# Reading a nanobody's interface with a ParE toxin

Our target is toxin ParE1/3/4 from Micrococcales: MSVRRVVTSASADEDILGAIDYYVLSGAIDAASGFIDALQDAKDLIAEFPAIGSSRFALETEILDLRDVGVKRFPFIIFYTDDADAVRIHRVLHNSRDLPVGLAGA

Our starting binder is a nanobody: EVQLVESGGGQVETGGSLRLSCQASGSISSLYAMAWFRQRPGKEREFVATIFFIGDRTTYGSSVKGRFTISRDNAKSTVYLQMNSLKPEDTAVYYCYALGTGIESWGQGTQVTVSS

Co-folded model of the target and the binder:
Amino acid sequence: MSVRRVVTSASADEDILGAIDYYVLSGAIDAASGFIDALQDAKDLIAEFPAIGSSRFALETEILDLRDVGVKRFPFIIFYTDDADAVRIHRVLHNSRDLPVGLAGA
Amino acid sequence: EVQLVESGGGQVETGGSLRLSCQASGSISSLYAMAWFRQRPGKEREFVATIFFIGDRTTYGSSVKGRFTISRDNAKSTVYLQMNSLKPEDTAVYYCYALGTGIESWGQGTQVTVSS
């Protein structure tokens, strides 16, 4: 059994902190806590099964090995690649955002 | 489990300053953030400020931005709220809140009273 190391980019870190901040600012503290736990579950999932994510945005973004998985119960999508050294999370984006524009900045 | 102890509350005149402290203890290694909320008389609890332990991100509620500053001392596991230019509408019970993986904790609250 080989569980891959998962790392987050600086952009992904900012995305994650922004999401937490949004829930805390709005007083939705149960959602902030739930998001943190669901994010960790998704990280654990792609650490064990790096190929599980969809490739639906790979062509549009011109990132050929790009995969995505949802954060369960939350309107966020994790965008990652399975790199030689680690599974690398590039962005964690809200469903209602312009995903092509957000990914182009990765 | 994380325990939070607030201190620094009290009575102050309009225009004055107070510094609140919130010390965290227990299993604090997985904390993402600590925050201050307040509950004004007859109102719902409202957001005041957040500080994250990853990066240097801080966020303020619109009614306190420019007047309040949140900061941290990691060696003491303590977060501070420096409250300047206080107004009567800042009168409230201030609550410290901690958030992390498997962690959600509130302090007991500390009263701040601003006299006109």

The site is largely helical, with hydrophobic residues such as L17, I20, V24, I29 and I36 among the acids D21, D30 and D37. We number each chain sequentially, without an antibody scheme, and compare each variant with the baseline, the best design so far. All structures and binding effects here are computed, not measured, and may be mistaken.

## 1. Y97R

The short version for Y97R, in CDR3: binding is predicted to improve. Tyrosine rests against the target's I29. Arginine keeps that contact, adding a salt bridge to D30 and a hydrogen bond to S33. A long chain with a charged tip plausibly suits a hydrophobic residue beside an acid. Y97R joins the baseline.

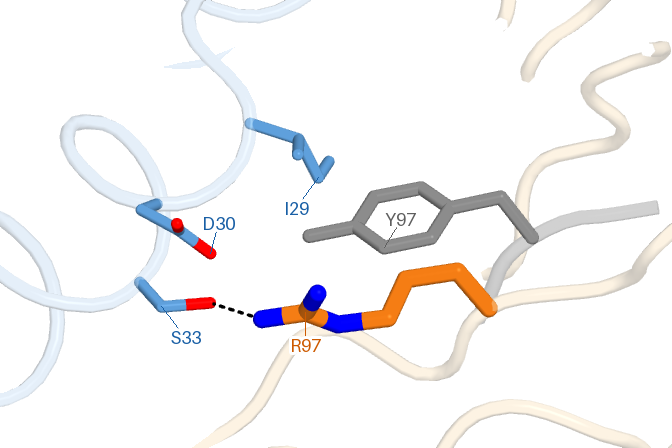
Y97R near I29, D30 and S33, with the old side chain gray, the new one orange and target residues blue. In every panel, a dashed line is a polar contact in that particular model; the text counts only contacts that most of the models share.

## 2. I103R

According to the model, I103R in CDR3 probably impairs recognition severely. Isoleucine only grazes the target's S33, and arginine finds no lasting partner. Farther away, the binder's F37 loses the target's V24. So little direct contact hardly explains the damage, and the loop's shape may be involved.

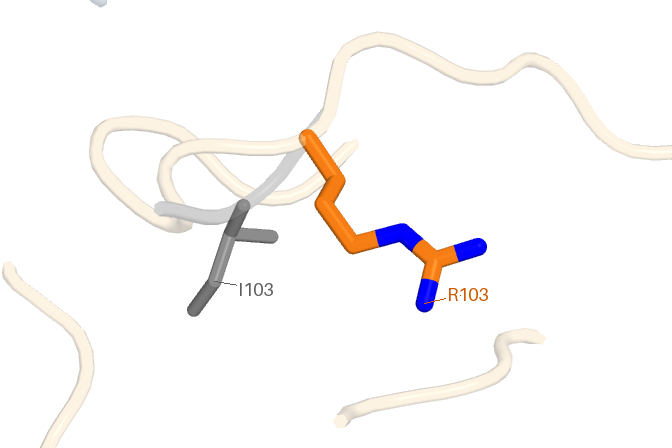
Position 103 in I103R, with the old binder laid onto the new pose.

## 3. I103Q

Against the baseline, I103Q is probably the weaker binder. Glutamine also fails to engage the target. The binder's F37, R97 and T101 lose contacts with V24, S33 and Q40, respectively. Even a neutral polar residue here seems to unsettle other parts of the interface.

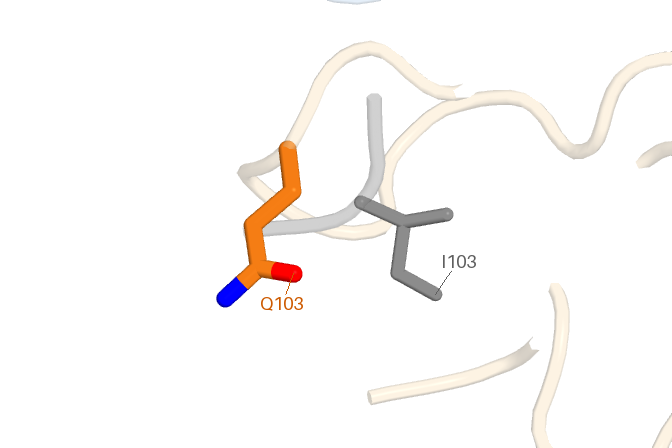
Position 103 in I103Q, with the old binder laid onto the new pose.

## 4. Y32D

Carrying Y32D in CDR1, the binder is predicted to be badly impaired. In the baseline, tyrosine lies against the target's I16, I20 and I36 and hydrogen-bonds to K43. With aspartate, the model cannot place the binder reliably. A short, charged side chain is presumably a poor cover for those isoleucines.

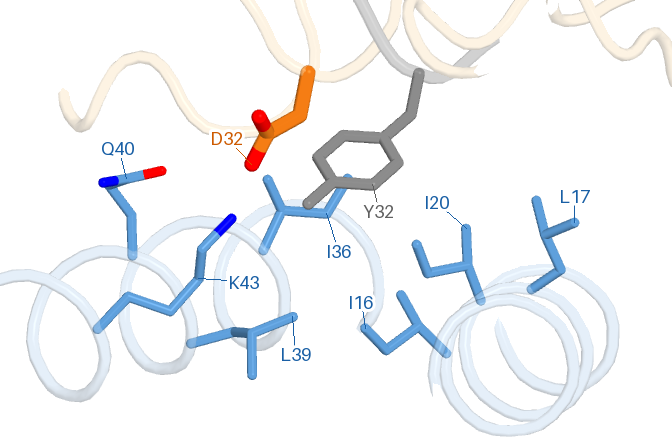
Y32D with target residues including I16, I20, I36 and K43.

## 5. T59E and L99I

With T59E in CDR2 and L99I in CDR3, we expect much weaker binding. T59 hydrogen-bonds to the target's D21 and touches L25, while L99 meets I29. The variant has no dependable binding geometry. Glutamate could repel D21, but we cannot separate that from the change in leucine's branching.

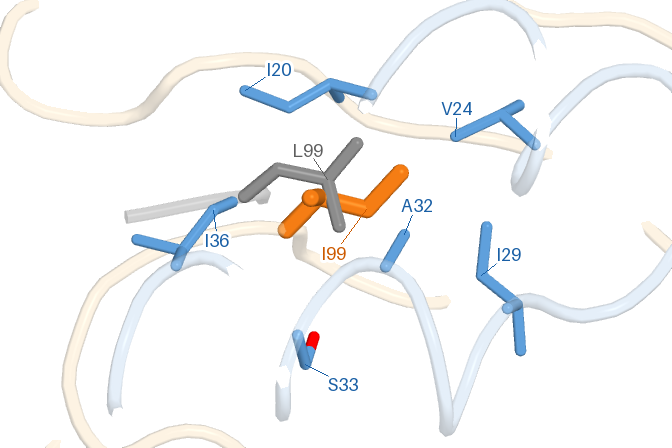
L99I with target residues including I29, A32, S33 and I36.

## 6. G100I

For G100I in CDR3, the prediction is a much looser grip than the baseline's. Glycine brushes the target's I36 and D37, and isoleucine brushes only I36. The binder's T101 gains I36, but F37 loses V24. Perhaps the loop needs glycine's small size or backbone freedom.

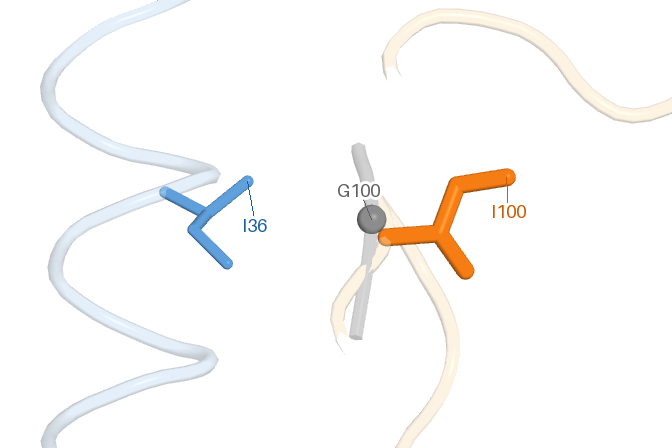
G100I beside the target's I36.

## 7. R57M

The verdict on R57M, in CDR2: likely much worse binding. Arginine forms salt bridges with the target's E14 and D21 and leans on L17. Methionine is long but uncharged, and the modelled complex becomes uncertain. That suggests the charge matters here.

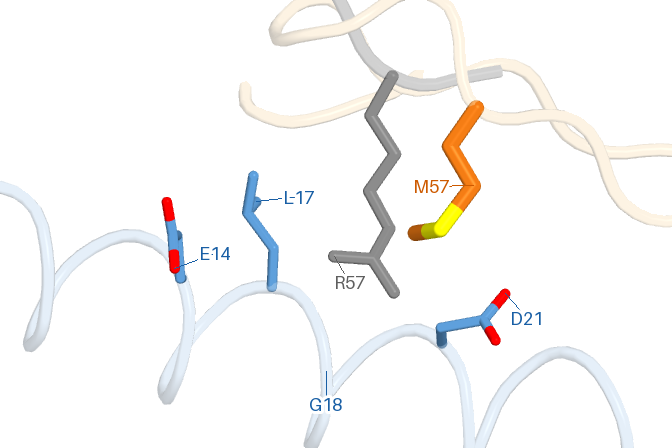
R57M near the target's E14, L17 and D21.

## 8. R57L

The model says R57L probably harms recognition greatly. Leucine might suit the target's L17, but it cannot replace arginine's salt bridges to E14 and D21, and no trustworthy arrangement emerges. Hydrophobicity alone appears insufficient beside these acids.

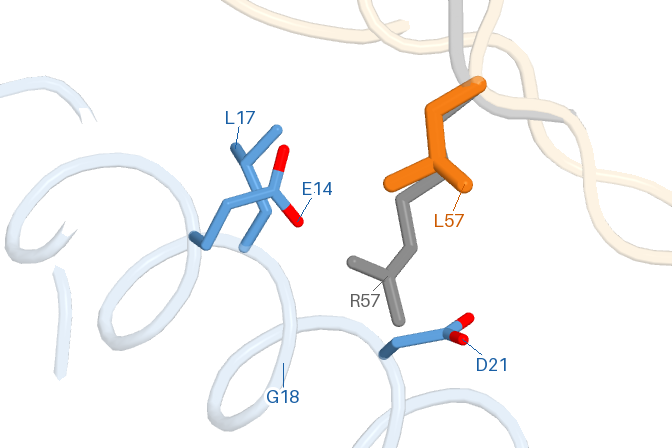
R57L near the target's E14, L17 and D21, with the variant laid onto the earlier design's pose.

## 9. F52Y and G100V

Combining F52Y in CDR2 with G100V in CDR3 probably gives a weaker binder than the baseline. Tyrosine keeps phenylalanine's contacts with the target's L17, I20 and D21, and adds hydrogen bonding to D21. Valine skims I36 and loses glycine's light touch on D37. The binder's F37 loses V24, and its E104 approaches the like-charged D30. The resemblance to G100I makes valine a suspect, though neither mutation is tested alone.

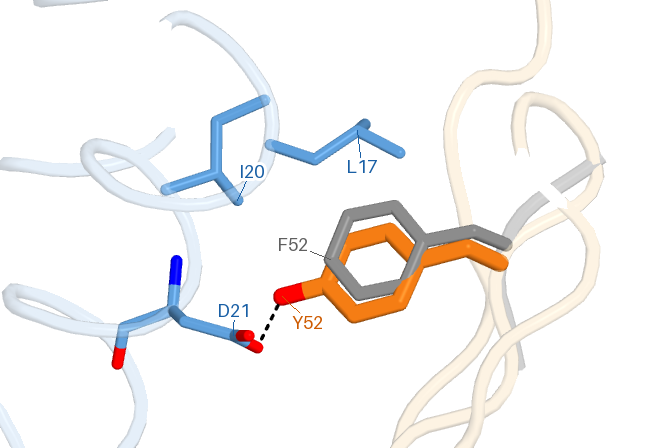
F52Y beside the target's L17, I20 and D21.

## 10. R57K and E104K

Carrying R57K in CDR2 and E104K in CDR3, the binder has improved predicted binding. Lysine 57 keeps the salt bridge to the target's D21, giving up E14 and L17. Glutamate 104 sits near the target's D37, and its replacement has no steady partner. Relief of that repulsion could explain the gain, but we cannot divide the credit. Both mutations enter the baseline.

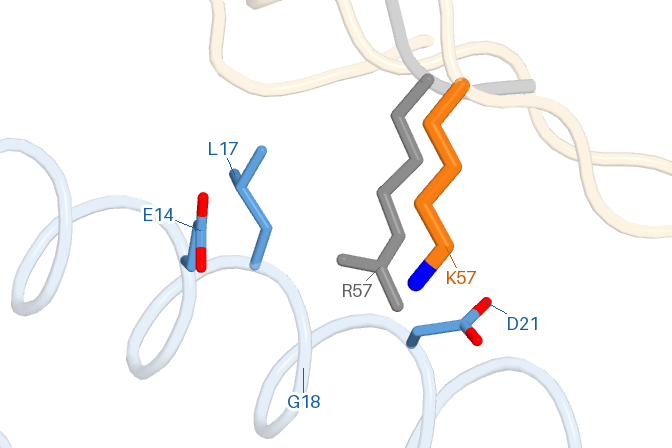
R57K near the target's E14, L17 and D21.

## 11. I103V

After I103V in CDR3, the binder should hold the target about as tightly as the baseline does. Both residues make only glancing contact with the target's S33. Set beside arginine and glutamine, valine suggests that this position favors a branched hydrophobic side chain. We keep isoleucine.

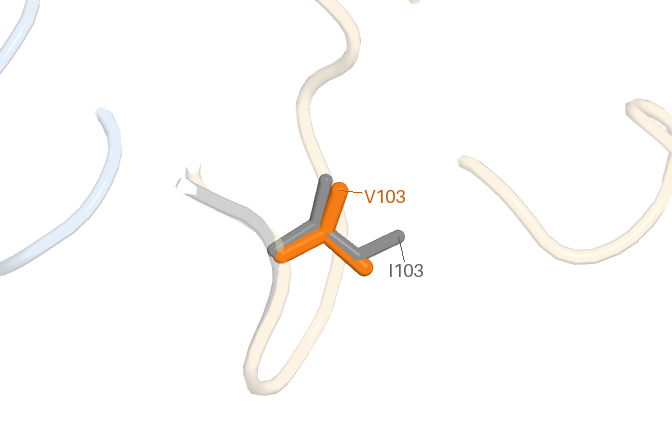
Position 103 in I103V, with no target residue close enough to draw.

## 12. Y32W

We note that Y32W, in CDR1, is predicted to bind far less tightly than the baseline. Tryptophan meets the same target residues as tyrosine, I16, I20 and I36, while the binder's I54 loses L17. Those contacts say little about so large a drop. The bigger ring may fit awkwardly.

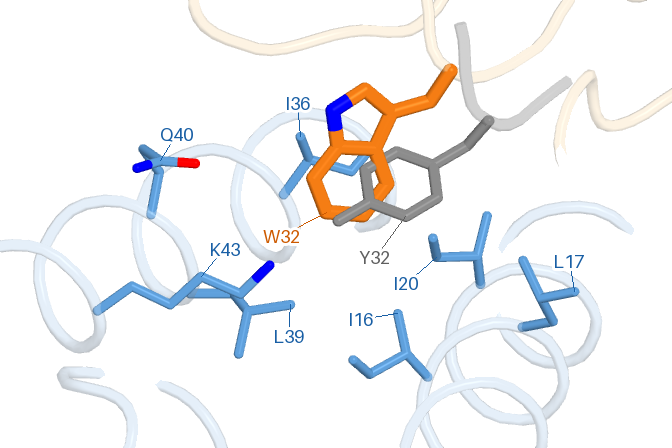
Y32W with target residues including I16, L17, I20 and I36.

## 13. F52N and G100E

In brief, for F52N in CDR2 with G100E in CDR3: likely much worse binding. The model finds no convincing placement. Asparagine removes the ring covering the target's L17 and I20, while glutamate puts an acid where glycine approaches D37. Either could be responsible.

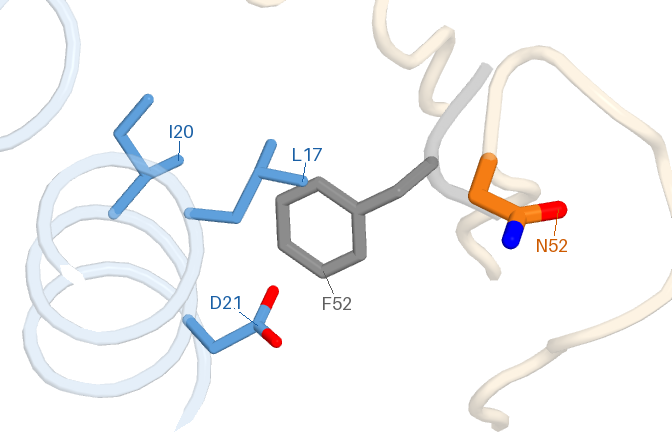
F52N near the target's L17, I20 and D21.

## 14. F52S

In the model, F52S in CDR2 probably weakens recognition sharply. Serine hydrogen-bonds to the target's D21 but abandons L17 and I20, and the binder's T59 loses its snug fit against D21. With this mutation isolated, we can infer that a hydrogen bond does not repay the lost hydrophobic cover.

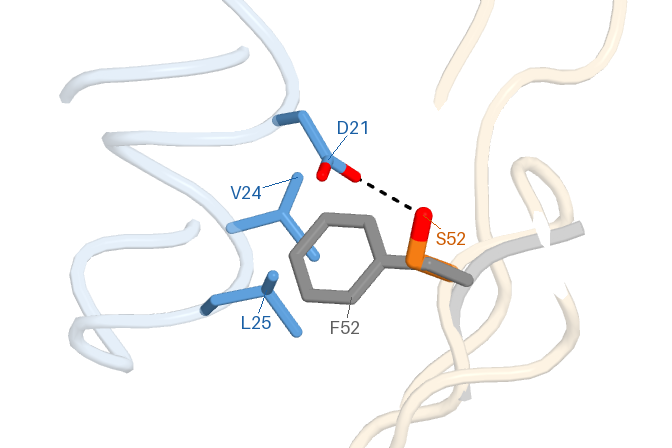
F52S near the target's D21, V24 and L25, with the old binder laid onto the new pose.

## 15. L99M and T101L

With L99M and T101L, both in CDR3, we probably have a far weaker binder than the baseline. L99 originally contacts the target's I29, and T101 contacts Q40. The new complex is too uncertain to read. A more flexible chain at 99 or a greasier one beside Q40 might be the cause.

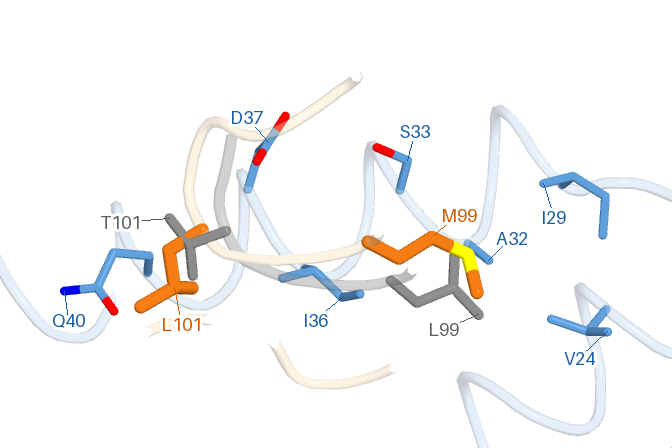
L99M and T101L with target residues including I29, I36 and Q40.

## 16. R97L

Carrying R97L in CDR3, the binder is improved in computed binding. Leucine keeps the target's I29 but gives up arginine's bonds to D30 and S33. Now the binder's K104 bridges to D30 and touches I29, while F37 gains G27 and L99 loses I29.

Why can arginine help earlier and be worth replacing now? It arrived when position 104 was acidic. With lysine there to serve D30, position 97 may do better as a purely hydrophobic partner for I29. R97L joins the baseline.

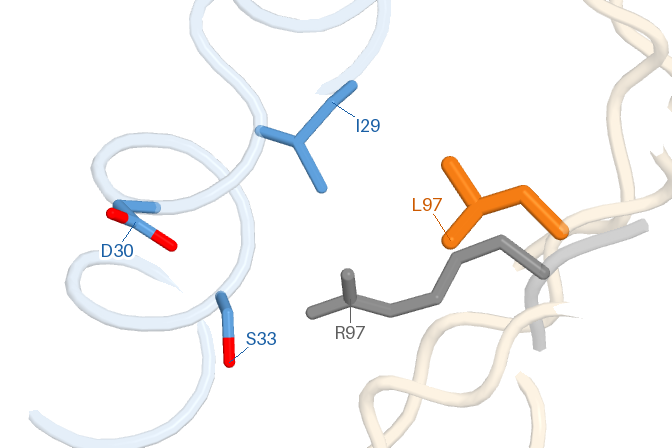
R97L near the target's I29, D30 and S33.

## 17. T50V

Following T50V in CDR2, we expect binding about as tight as the baseline's. Threonine lightly touches the target's D21 and V24, whereas the similarly sized valine settles against V24. That hydrophobic contact brings no evident gain, so threonine stays.

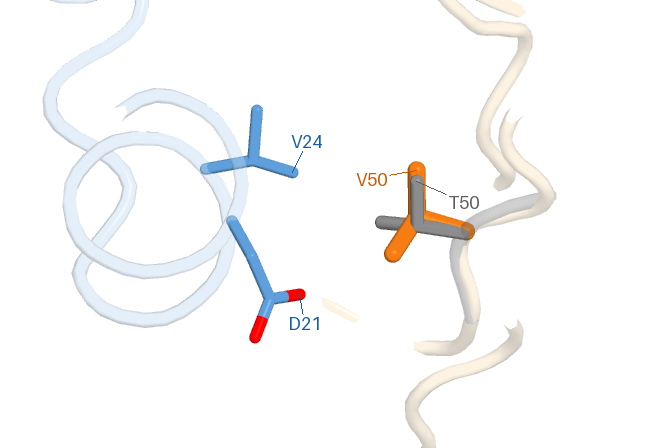
T50V near the target's D21 and V24.

## 18. G102S

For G102S in CDR3, predicted binding roughly matches the baseline. Both glycine and serine hydrogen-bond to the target's D37 through their backbone, which probably explains why a small side chain is tolerated. We retain glycine.

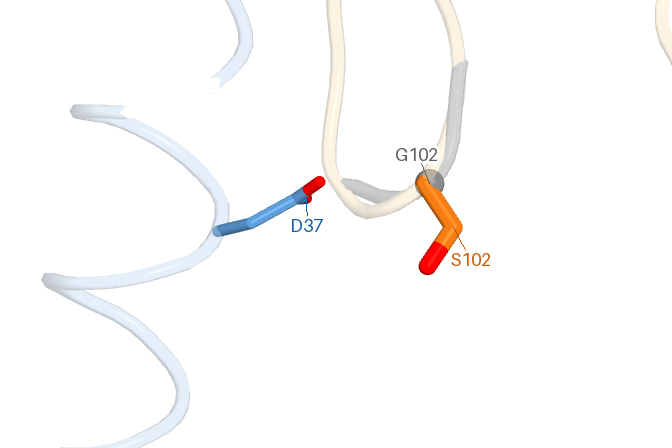
G102S beside the target's D37.

## 19. Y32L and F52N

The summary for Y32L in CDR1 with F52N in CDR2: likely much worse binding. Leucine keeps the target's I20 and I36 but loses I16. Asparagine keeps L17 but loses I20 and D21, and the binder's T59 also lets go of D21. Removing both rings seems to leave the hydrophobic surface poorly covered, though their separate costs are unknown.

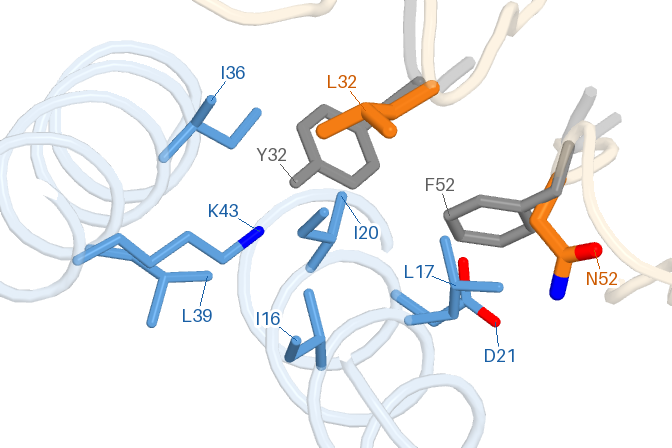
Y32L and F52N with target residues including I16, L17, I20, D21 and I36.

## What this target wants

The best design is variant 16, which differs from the start by R57K, Y97L and E104K. It has a confidently modelled interface and far better predicted binding than the start.

Here is its sequence: EVQLVESGGGQVETGGSLRLSCQASGSISSLYAMAWFRQRPGKEREFVATIFFIGDKTTYGSSVKGRFTISRDNAKSTVYLQMNSLKPEDTAVYYCLALGTGIKSWGQGTQVTVSS

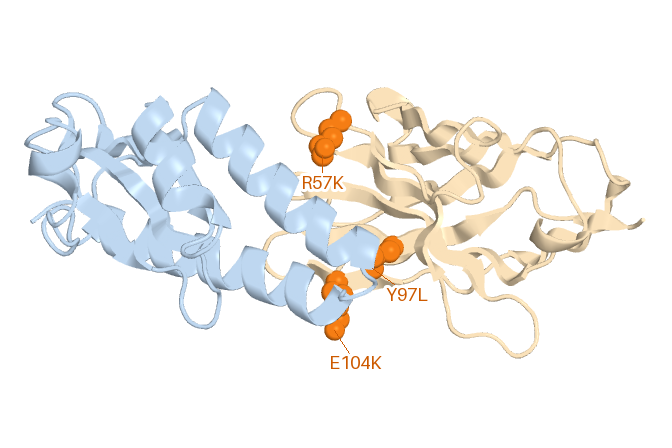
The final complex, with the target pale blue, the binder pale orange and side chains that differ from the start as orange spheres.

The predictions favor well-fitted aromatic rings on the hydrophobic surface: the binder's Y32 over I16, I20 and I36, and F52 over L17 and I20. The framework's F37, F47 and W106, never mutated here, cover the target's V24, L25 and I29.

They also favor positive partners for the target's acids, with the binder's position 57 facing D21 and K104 facing D30. Once K104 is present, leucine is preferred to arginine at 97, against I29. The binder's T59 and the backbone at 102 supply hydrogen bonds to D21 and D37. In CDR3, the models support keeping glycine at 100 and isoleucine or valine at 103.

They argue against aspartate or tryptophan at 32, small polar residues at 52, uncharged hydrophobic residues at 57, added bulk at 100 and long polar chains at 103. Throughout, they favor choosing each side chain with its neighbors in mind, since an extra contact alone need not improve predicted binding.